# A nanobody interface on a bacterial DUF2442 protein

A phenylalanine on a short helix sat at the centre of this site on a bacterial DUF2442 domain-containing protein, within reach of both CDR2 and CDR3 of a designed nanobody. Around it lay the target's N-terminal tail, a strand and a patch built around a tryptophan.

Target sequence: MSILIQNEPLAYDIKFNDDELMVFLKDGRTLNVPLVWYPSLENATKEELENYELLGDGEGIHWIDLDEDLSIKGFFQGIPMSEGEVA

Starting nanobody: DVQLVESGGGLVQPGGSLRLSCAASGRTFSDGVMGWFRQAPGKEREFIGAIIVRLGITYYALSEYGRFTISRDNSKNTLYLQMNSLRPEDTAVYYCAAVVYNGGDYDNYDEYWGQGTLVTVSS

Co-folded model of the target and the binder:
Amino acid sequence: MSILIQNEPLAYDIKFNDDELMVFLKDGRTLNVPLVWYPSLENATKEELENYELLGDGEGIHWIDLDEDLSIKGFFQGIPMSEGEVA
Amino acid sequence: DVQLVESGGGLVQPGGSLRLSCAASGRTFSDGVMGWFRQAPGKEREFIGAIIVRLGITYYALSEYGRFTISRDNSKNTLYLQMNSLRPEDTAVYYCAAVVYNGGDYDNYDEYWGQGTLVTVSS
């Protein structure tokens, strides 16, 4: 098991600014995710970004007003929001 | 095969800055994670931070946020750790590590470690 990627990277909170999404992990790490890869989030209002829920004990993030789902494992795999061509 | 070689360690005064480098040689890779760890004498190895190579996503241990910055030169396959406002408790051997994914199943990866570079923060 690699400390770099851990088998179960779980989020407990998120925060954001104009350029980045910050994902706080239960193991003490914080991801700094450039919003440029996630256009729906980049163009969202602060209110829309704050209206989220964590899925599966922190395995994913769902933004209710945006109908967007992102997985924490997907961040580590480098999967951008535009992976819709992959089922 | 990937080989990691750290450099840039040495003696530095409290409040100073130091930039560590980690050169990755062998195969280049775009699907992986590179990161920094440290181990002070008598302590467990401590995660500092990492970068997810493909999208440039950085992440840091909460205790290191703000003083240390990880970056990568994509053209040279080199990872950097910029350390500022150094304190004596930052004294440790600093290690570079990489995870390289083997195909589409991200549970299938190889892990590589460098030999470490010593950083001593002391008057």
């Amino acid at each position: 098991m690699s400390i770099l990627i851990q088998n179960e990277p779980l989020a407990y909170d998120i925060k954001f600014n104009d350029d980045e999404l910050m994902v706080f992990l239960k193991d003490g790490r914080t991801l700094n995710v450039p919003l440029v890869w996630y256009p729906s989030l980049e163009n969202a209002t602060k209110e829309e970004l704050e209206n989220y829920e964590l899925l599966g004990d922190g395995e994913g993030i769902h933004w209710i007003d945006l109908d967007e789902d992102l997985s924490i494992k997907g961040f580590f795999q480098g999967i951008p929001m535009s992976e819709g061509e992959v089922a | 095969d990937v080989q990691l070689v750290e450099s840039g360690g040495g003696l530095v005064q409290p409040g100073g800055s130091l930039r560590l480098s980690c050169a990755a040689s062998g195969r280049t890779f775009s699907d992986g994670v590179m990161g920094w760890f440290r181990q002070a004498p008598g302590k467990e190895r401590e995660f500092i931070g990492a970068i997810i190579v493909r999208l440039g996503i950085t992440y840091y241990a909460l205790s290191e946020y703000g003083r240390f910055t990880i970056s990568r030169d994509n053209s040279k396959n080199t990872l950097y750790l910029q350390m500022n406002s150094l304190r004596p408790e930052d004294t440790a051997v600093y290690y570079c590590a990489a995870v390289v994914y083997n195909g589409g199943d991200y549970d299938n990866y190889d892990e590589y470690w460098g030999q470490g570079t010593l950083v001593t923060v002391s008057s």

All structures and binding changes here were predicted computationally, not observed. Residues are numbered sequentially along each chain, not by an antibody scheme. Each mutant carried one swap and was compared with the template, meaning the best design up to that point.

## The helix around target F76

The first mutant carried Y101F in CDR3, where tyrosine had rested against target I5 and hydrogen-bonded to the backbone of F76. With this swap, the complex was predicted to form more readily. Phenylalanine gave up the bond but lay against target I5, F76 and Q77. Binder G104 gained a backbone hydrogen bond to target Q77, while binder F47 and Y106 reached target L4 and I5, respectively. Losing the hydroxyl probably let the ring settle against the helix. This mutant became the template.

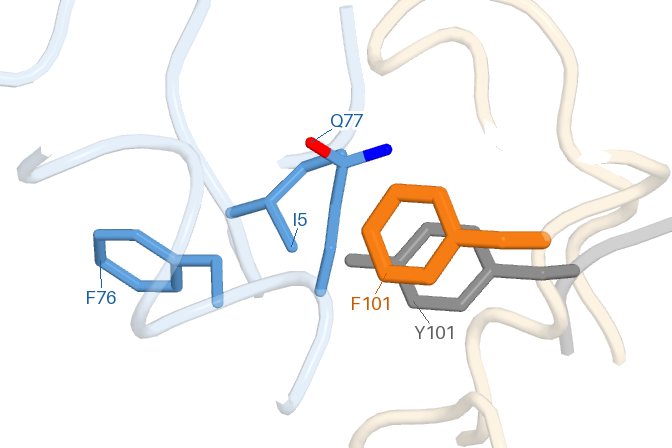
Y101F, with the old side chain in gray, the new one in orange, and target I5, F76 and Q77 in blue. These views use one predicted model apiece and draw its polar contacts as dashes; a bond that most other predictions lack is treated as absent in the text.

Y106E replaced a CDR3 tyrosine that spanned target I5, Q6, P9, K73, F76 and Q77 and hydrogen-bonded to the Q6 backbone. The prediction marked it as probably a worse binder. Glutamate made a salt bridge with target K73 and a hydrogen bond to Q77, but these apparently did not repay the lost nonpolar contact. Binder T58 also lost a hydrogen bond to target N32.

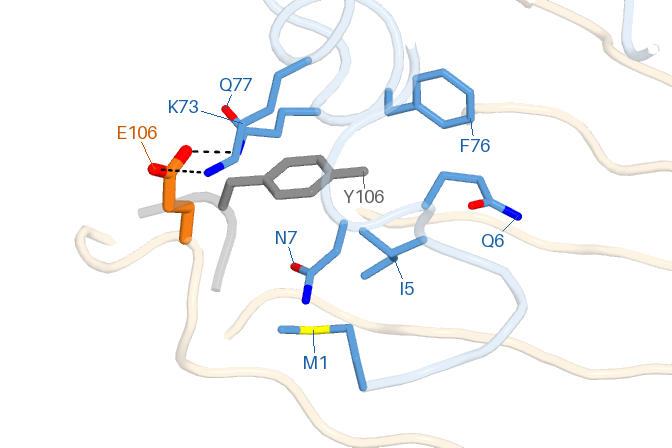
Y106E beside target I5, Q6, K73, F76 and Q77.

F101V put a small, branched side chain in place of the ring touching target I5, F76 and Q77. Its computed affinity was far lower than the template's. Valine held no steady contact, and the bond from binder G104 to target Q77 disappeared. Though hydrophobic, it was probably too short to bridge tail and helix.

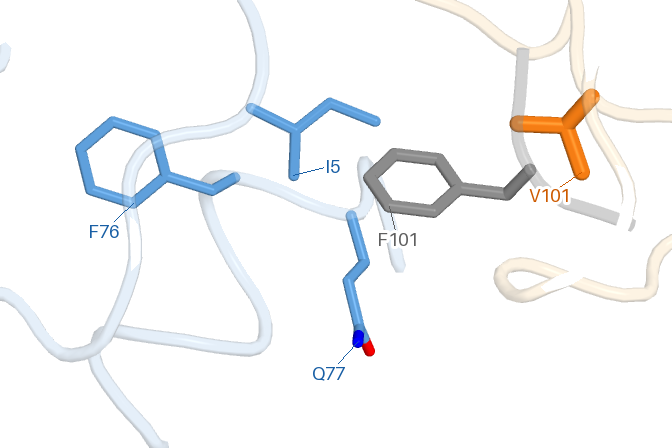
F101V with target I5, F76 and Q77.

G104D added an acidic side chain to a CDR3 glycine whose backbone bonded to target Q77. The complex was expected to form about as readily as before, and the template kept glycine. Aspartate preserved the bond and added no contact, suggesting that this position worked through its main chain.

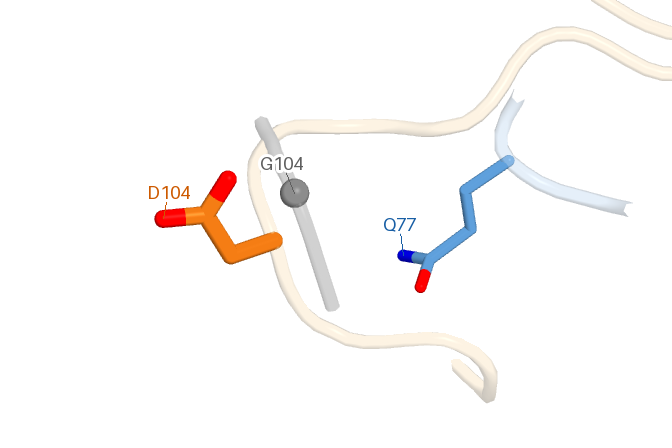
G104D next to target Q77.

In CDR2, I52W exchanged an isoleucine lying against target F75 and F76 for tryptophan. It was modelled as probably a much worse binder. No reliable pose emerged, so its contacts were unknown, although the large ring may not have fitted beside the helix.

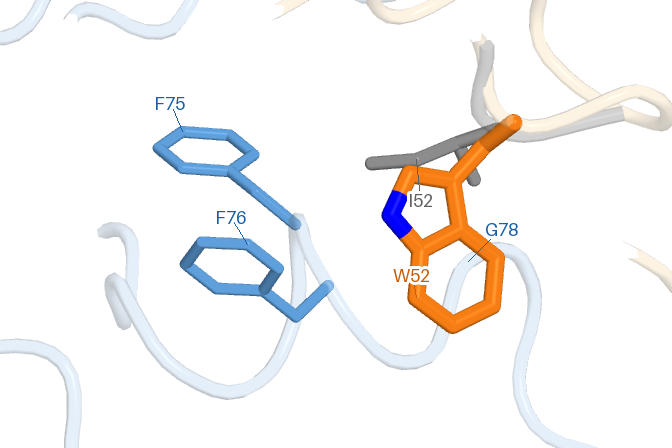
I52W near target F75, F76 and G78.

F101Q placed a flexible amide where the CDR3 ring met target I5, F76 and Q77. Predicted affinity fell far below the template's. Glutamine found no lasting partner, and binder V99 and Y106 both lost touch with target I5. Together with the valine result, this pointed to a need for a broad, nonpolar ring.

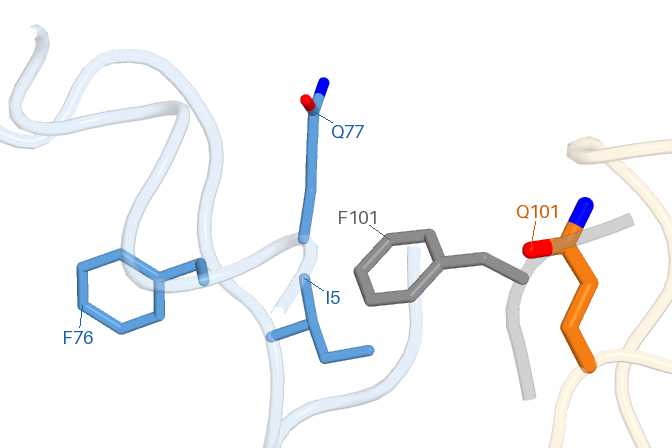
F101Q with target I5, F76 and Q77.

I52T kept the branching of the isoleucine against target F75 and F76 in a smaller, more polar residue. After this swap, the complex was predicted to form far less readily. The binder could not be placed with confidence, so a loss of hydrophobic fit was only a plausible explanation.

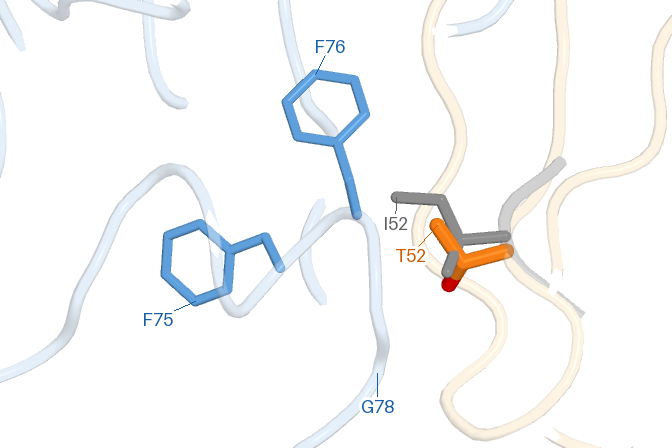
I52T near target F75, F76 and G78.

## CDR3 along the N-terminal tail

Y109W enlarged a tyrosine that touched target M1, S2 and I5 and hydrogen-bonded to the S2 backbone. The computed verdict was a probably weaker binder. Tryptophan stayed against target S2 and I5 but lost M1 and the hydrogen bond. The larger ring seemed able to supply some of the packing, but not to stand in for the hydroxyl.

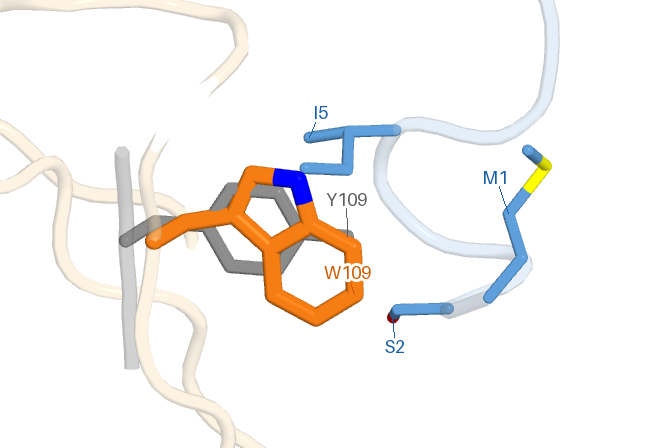
Y109W against target M1, S2 and I5.

V99M lengthened a valine at the base of CDR3 that sat against target L4 and I5. Modelled affinity came out lower than the template's. Methionine touched target S2 and I5 and left L4. Binder W113 reached target I3, but binder F47 lost target L4 and binder F101 lost target I5, as though the longer chain had nudged the tail out of position.

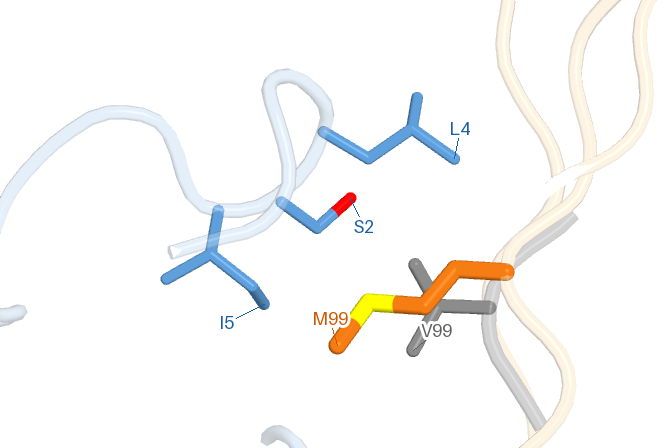
V99M beside target S2, L4 and I5.

Y106L substituted leucine for the tyrosine stretching from target I5, Q6 and P9 to the helix. The complex was predicted to form about as readily, and the swap was not carried forward. Leucine let go of the tail but kept target K73, F76 and Q77, while binder E111 and W113 picked up target I3. Nonpolar cover over the helix may have been this position's main job.

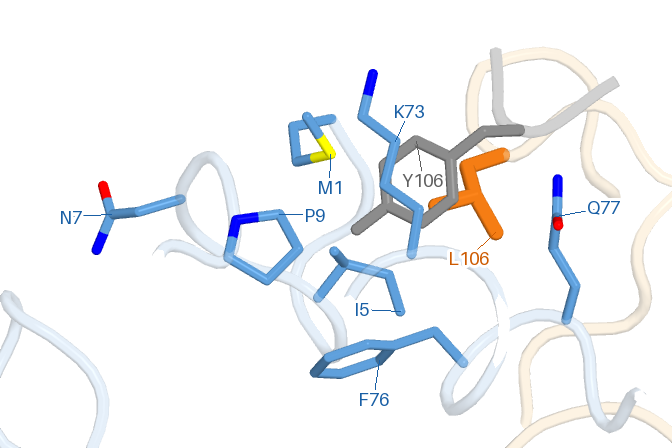
Y106L among target I5, P9, K73, F76 and Q77.

Y109L removed the tyrosine that lay along target M1, S2 and I5 and bonded to the S2 backbone. It was predicted to be a much poorer binder. Leucine only grazed target I5, and binder V33, G104 and Y106 also lost contacts. Where tryptophan had retained some packing, leucine gave up nearly all of it along with the bond, which probably explained the larger penalty.

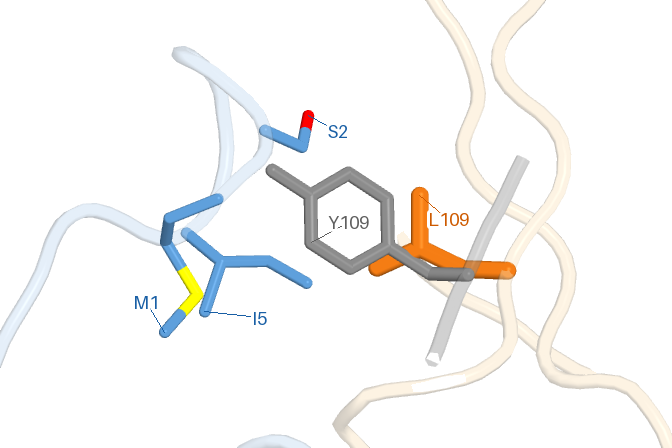
Y109L with target M1, S2 and I5.

Y106H put a smaller, more polar ring in place of the tyrosine linking the target's tail to K73, F76 and Q77. Its affinity was computed to be lower than the template's. Histidine touched only target Q77. Since leucine had been tolerated and glutamate had not, hydrophobic character seemed to matter more here than aromaticity.

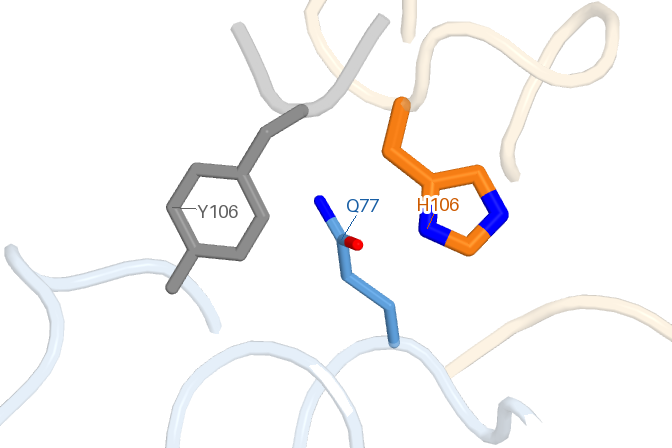
Y106H beside target Q77, with the old binder laid onto the new pose.

## CDR2 from the strand to the W37 patch

I57R introduced a long, charged side chain where isoleucine nestled among target L31, V33 and F75. With arginine there, the complex was expected to form far less readily. There was no trustworthy pose to inspect, but burying a charge in this nonpolar cluster would probably have been costly.

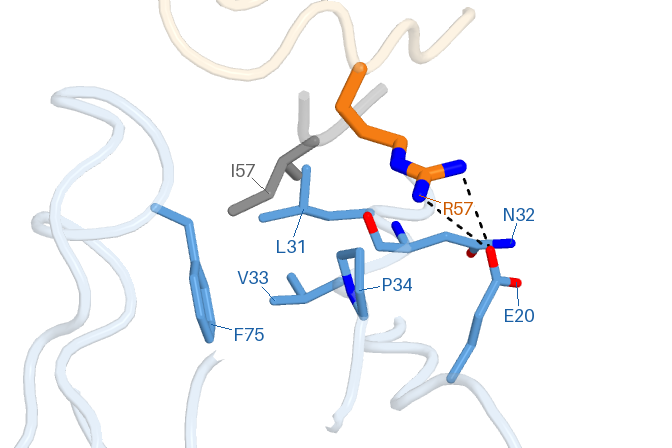
I57R near target E20, L31, V33 and F75.

Y59V shortened a tyrosine that contacted target R29, L31 and F76 and hydrogen-bonded to the L4 backbone. The prediction marked it as probably a much better binder. Valine kept target R29 and L31, and neighbouring binder Y60 gained a backbone-to-backbone hydrogen bond with target T30. Binder L55 and W113 also reached target Y38 and I3, respectively. Removing the ring may have let the binder pair more closely with the target's strand, outweighing the lost bond. This mutant, which also carried Y101F, became the template.

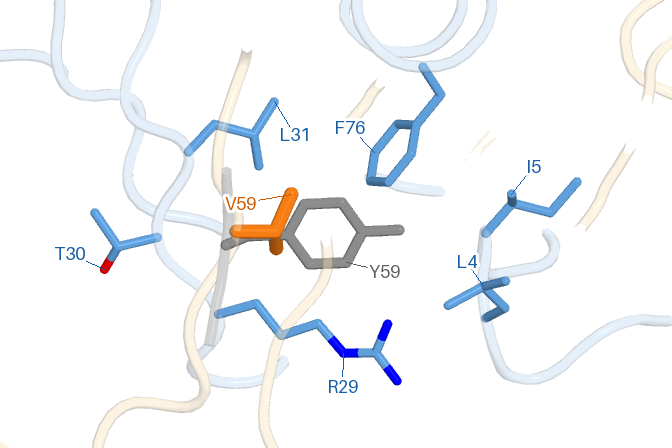
Y59V with target L4, R29, T30, L31 and F76.

I52T was tried again on the new template, in which the isoleucine touched only target F76. Predicted affinity was lower. This time a pose was obtained, with threonine still against target F76 and binder V59 now touching it too. The smaller, polar side chain was probably a poorer partner for the ring. The penalty was milder than before, suggesting that it depended on the surrounding interface.

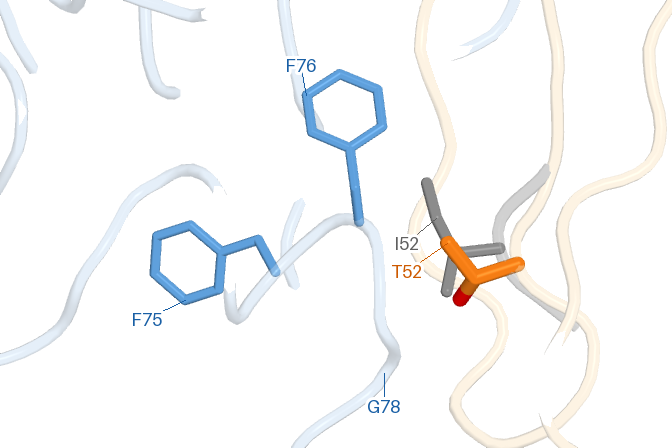
I52T beside target F75, F76 and G78.

I57V trimmed one carbon from the isoleucine set among target L31, V33 and F75. The resulting complex was predicted to form far less readily. Valine kept the same partners, but binder L55 lost its packing against target W37 and Y38 and met F75 instead. CDR2 may have shifted to fill the space, passing the cost to a neighbouring residue.

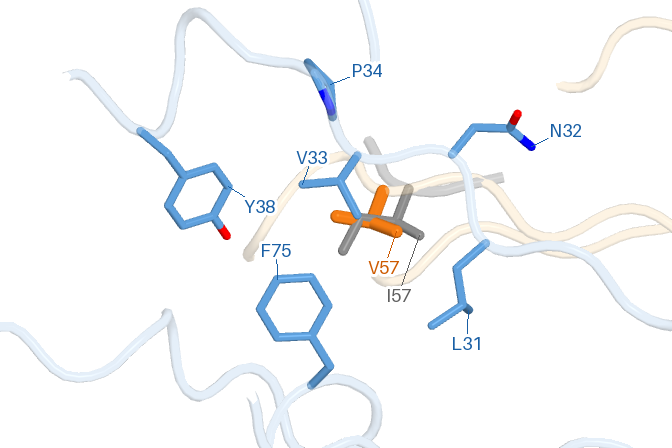
I57V among target L31, V33, Y38 and F75.

L55V shortened a leucine that covered target W37, Y38, G78, I79 and P80 and made a backbone hydrogen bond to W37. It was modelled as probably a worse binder. Valine retained target W37, G78 and P80 but lost Y38, I79 and the bond, and some CDR3 contacts also lapsed. Leucine's reach was apparently needed to span this patch.

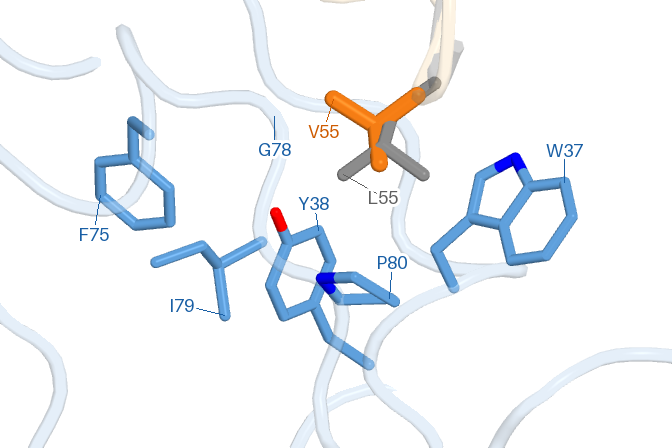
L55V against target W37, Y38, G78, I79 and P80.

I52L moved the branch point of the side chain resting on target F76 without changing its size. Computed affinity was far lower than the template's. Leucine still touched target F76, but binder F101 no longer did, and binder V33 and L55 lost target I5 and Y38, respectively. Alongside tryptophan and threonine, this implied that isoleucine's exact shape mattered as well as its hydrophobicity.

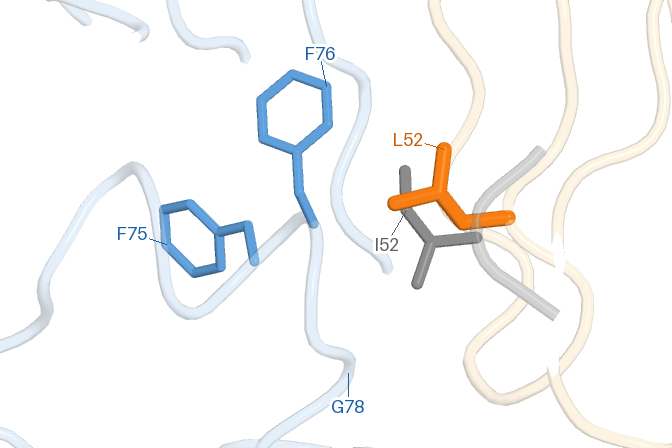
I52L near target F75, F76 and G78.

R54N replaced a CDR2 arginine that leaned on target P80. The complex was expected to form about as readily, and the template kept arginine. Asparagine instead touched target G78 and hydrogen-bonded to its backbone, apparently an even trade at the edge of the site.

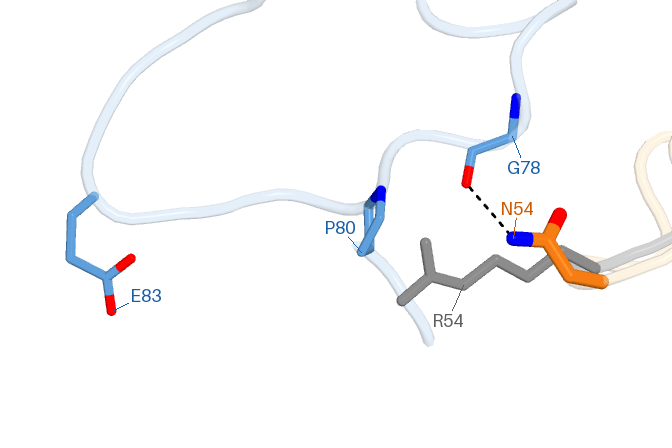
R54N with target G78, P80 and E83.

## The whole interface

The best design overall combined Y59V and Y101F. It was predicted to bind far better than the starting nanobody, and its interface was modelled with confidence.

Final nanobody: DVQLVESGGGLVQPGGSLRLSCAASGRTFSDGVMGWFRQAPGKEREFIGAIIVRLGITVYALSEYGRFTISRDNSKNTLYLQMNSLRPEDTAVYYCAAVVFNGGDYDNYDEYWGQGTLVTVSS

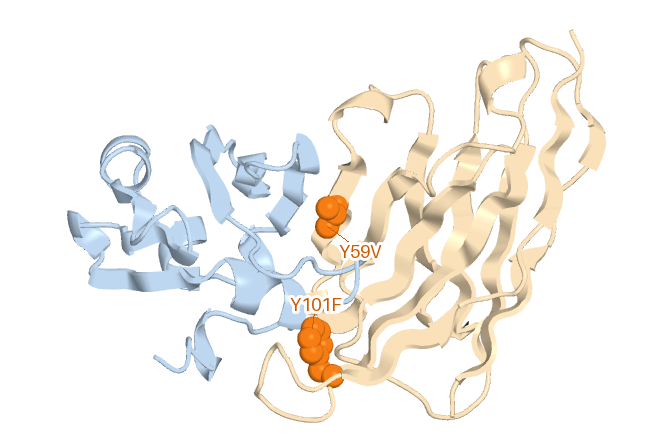
The final complex, with the target in pale blue, the binder in pale orange, and the Y59V and Y101F side chains as orange spheres.

The predictions favored closely fitted hydrophobic side chains around target F75 and F76: isoleucine at binder positions 52 and 57, and phenylalanine at 101. Binder L55 had the reach to cover the target's W37 patch. Along the strand, a compact valine was preferred to tyrosine at binder 59, with binder T58, Y60 and L62 pairing backbone to backbone with target N32, T30 and G28.

The target's tail was best served by valine at binder 99 and by tyrosine at 109, which offered both a ring and a hydrogen bond. Binder 106 called for a sizeable nonpolar surface, from either tyrosine or leucine. Binder positions 54 and 104 each tolerated the one polar swap tried, without predicted gain.

The predictions argued against charged or more polar replacements at binder 52, 57, 101 and 106, even where a salt bridge formed. They also disfavored extra bulk at 52, 99 and 109, and removal of the rings at 101 and 109. In CDR2, even conservative swaps such as I52L, L55V and I57V were best avoided, probably because a small change in shape disturbed contacts across the interface.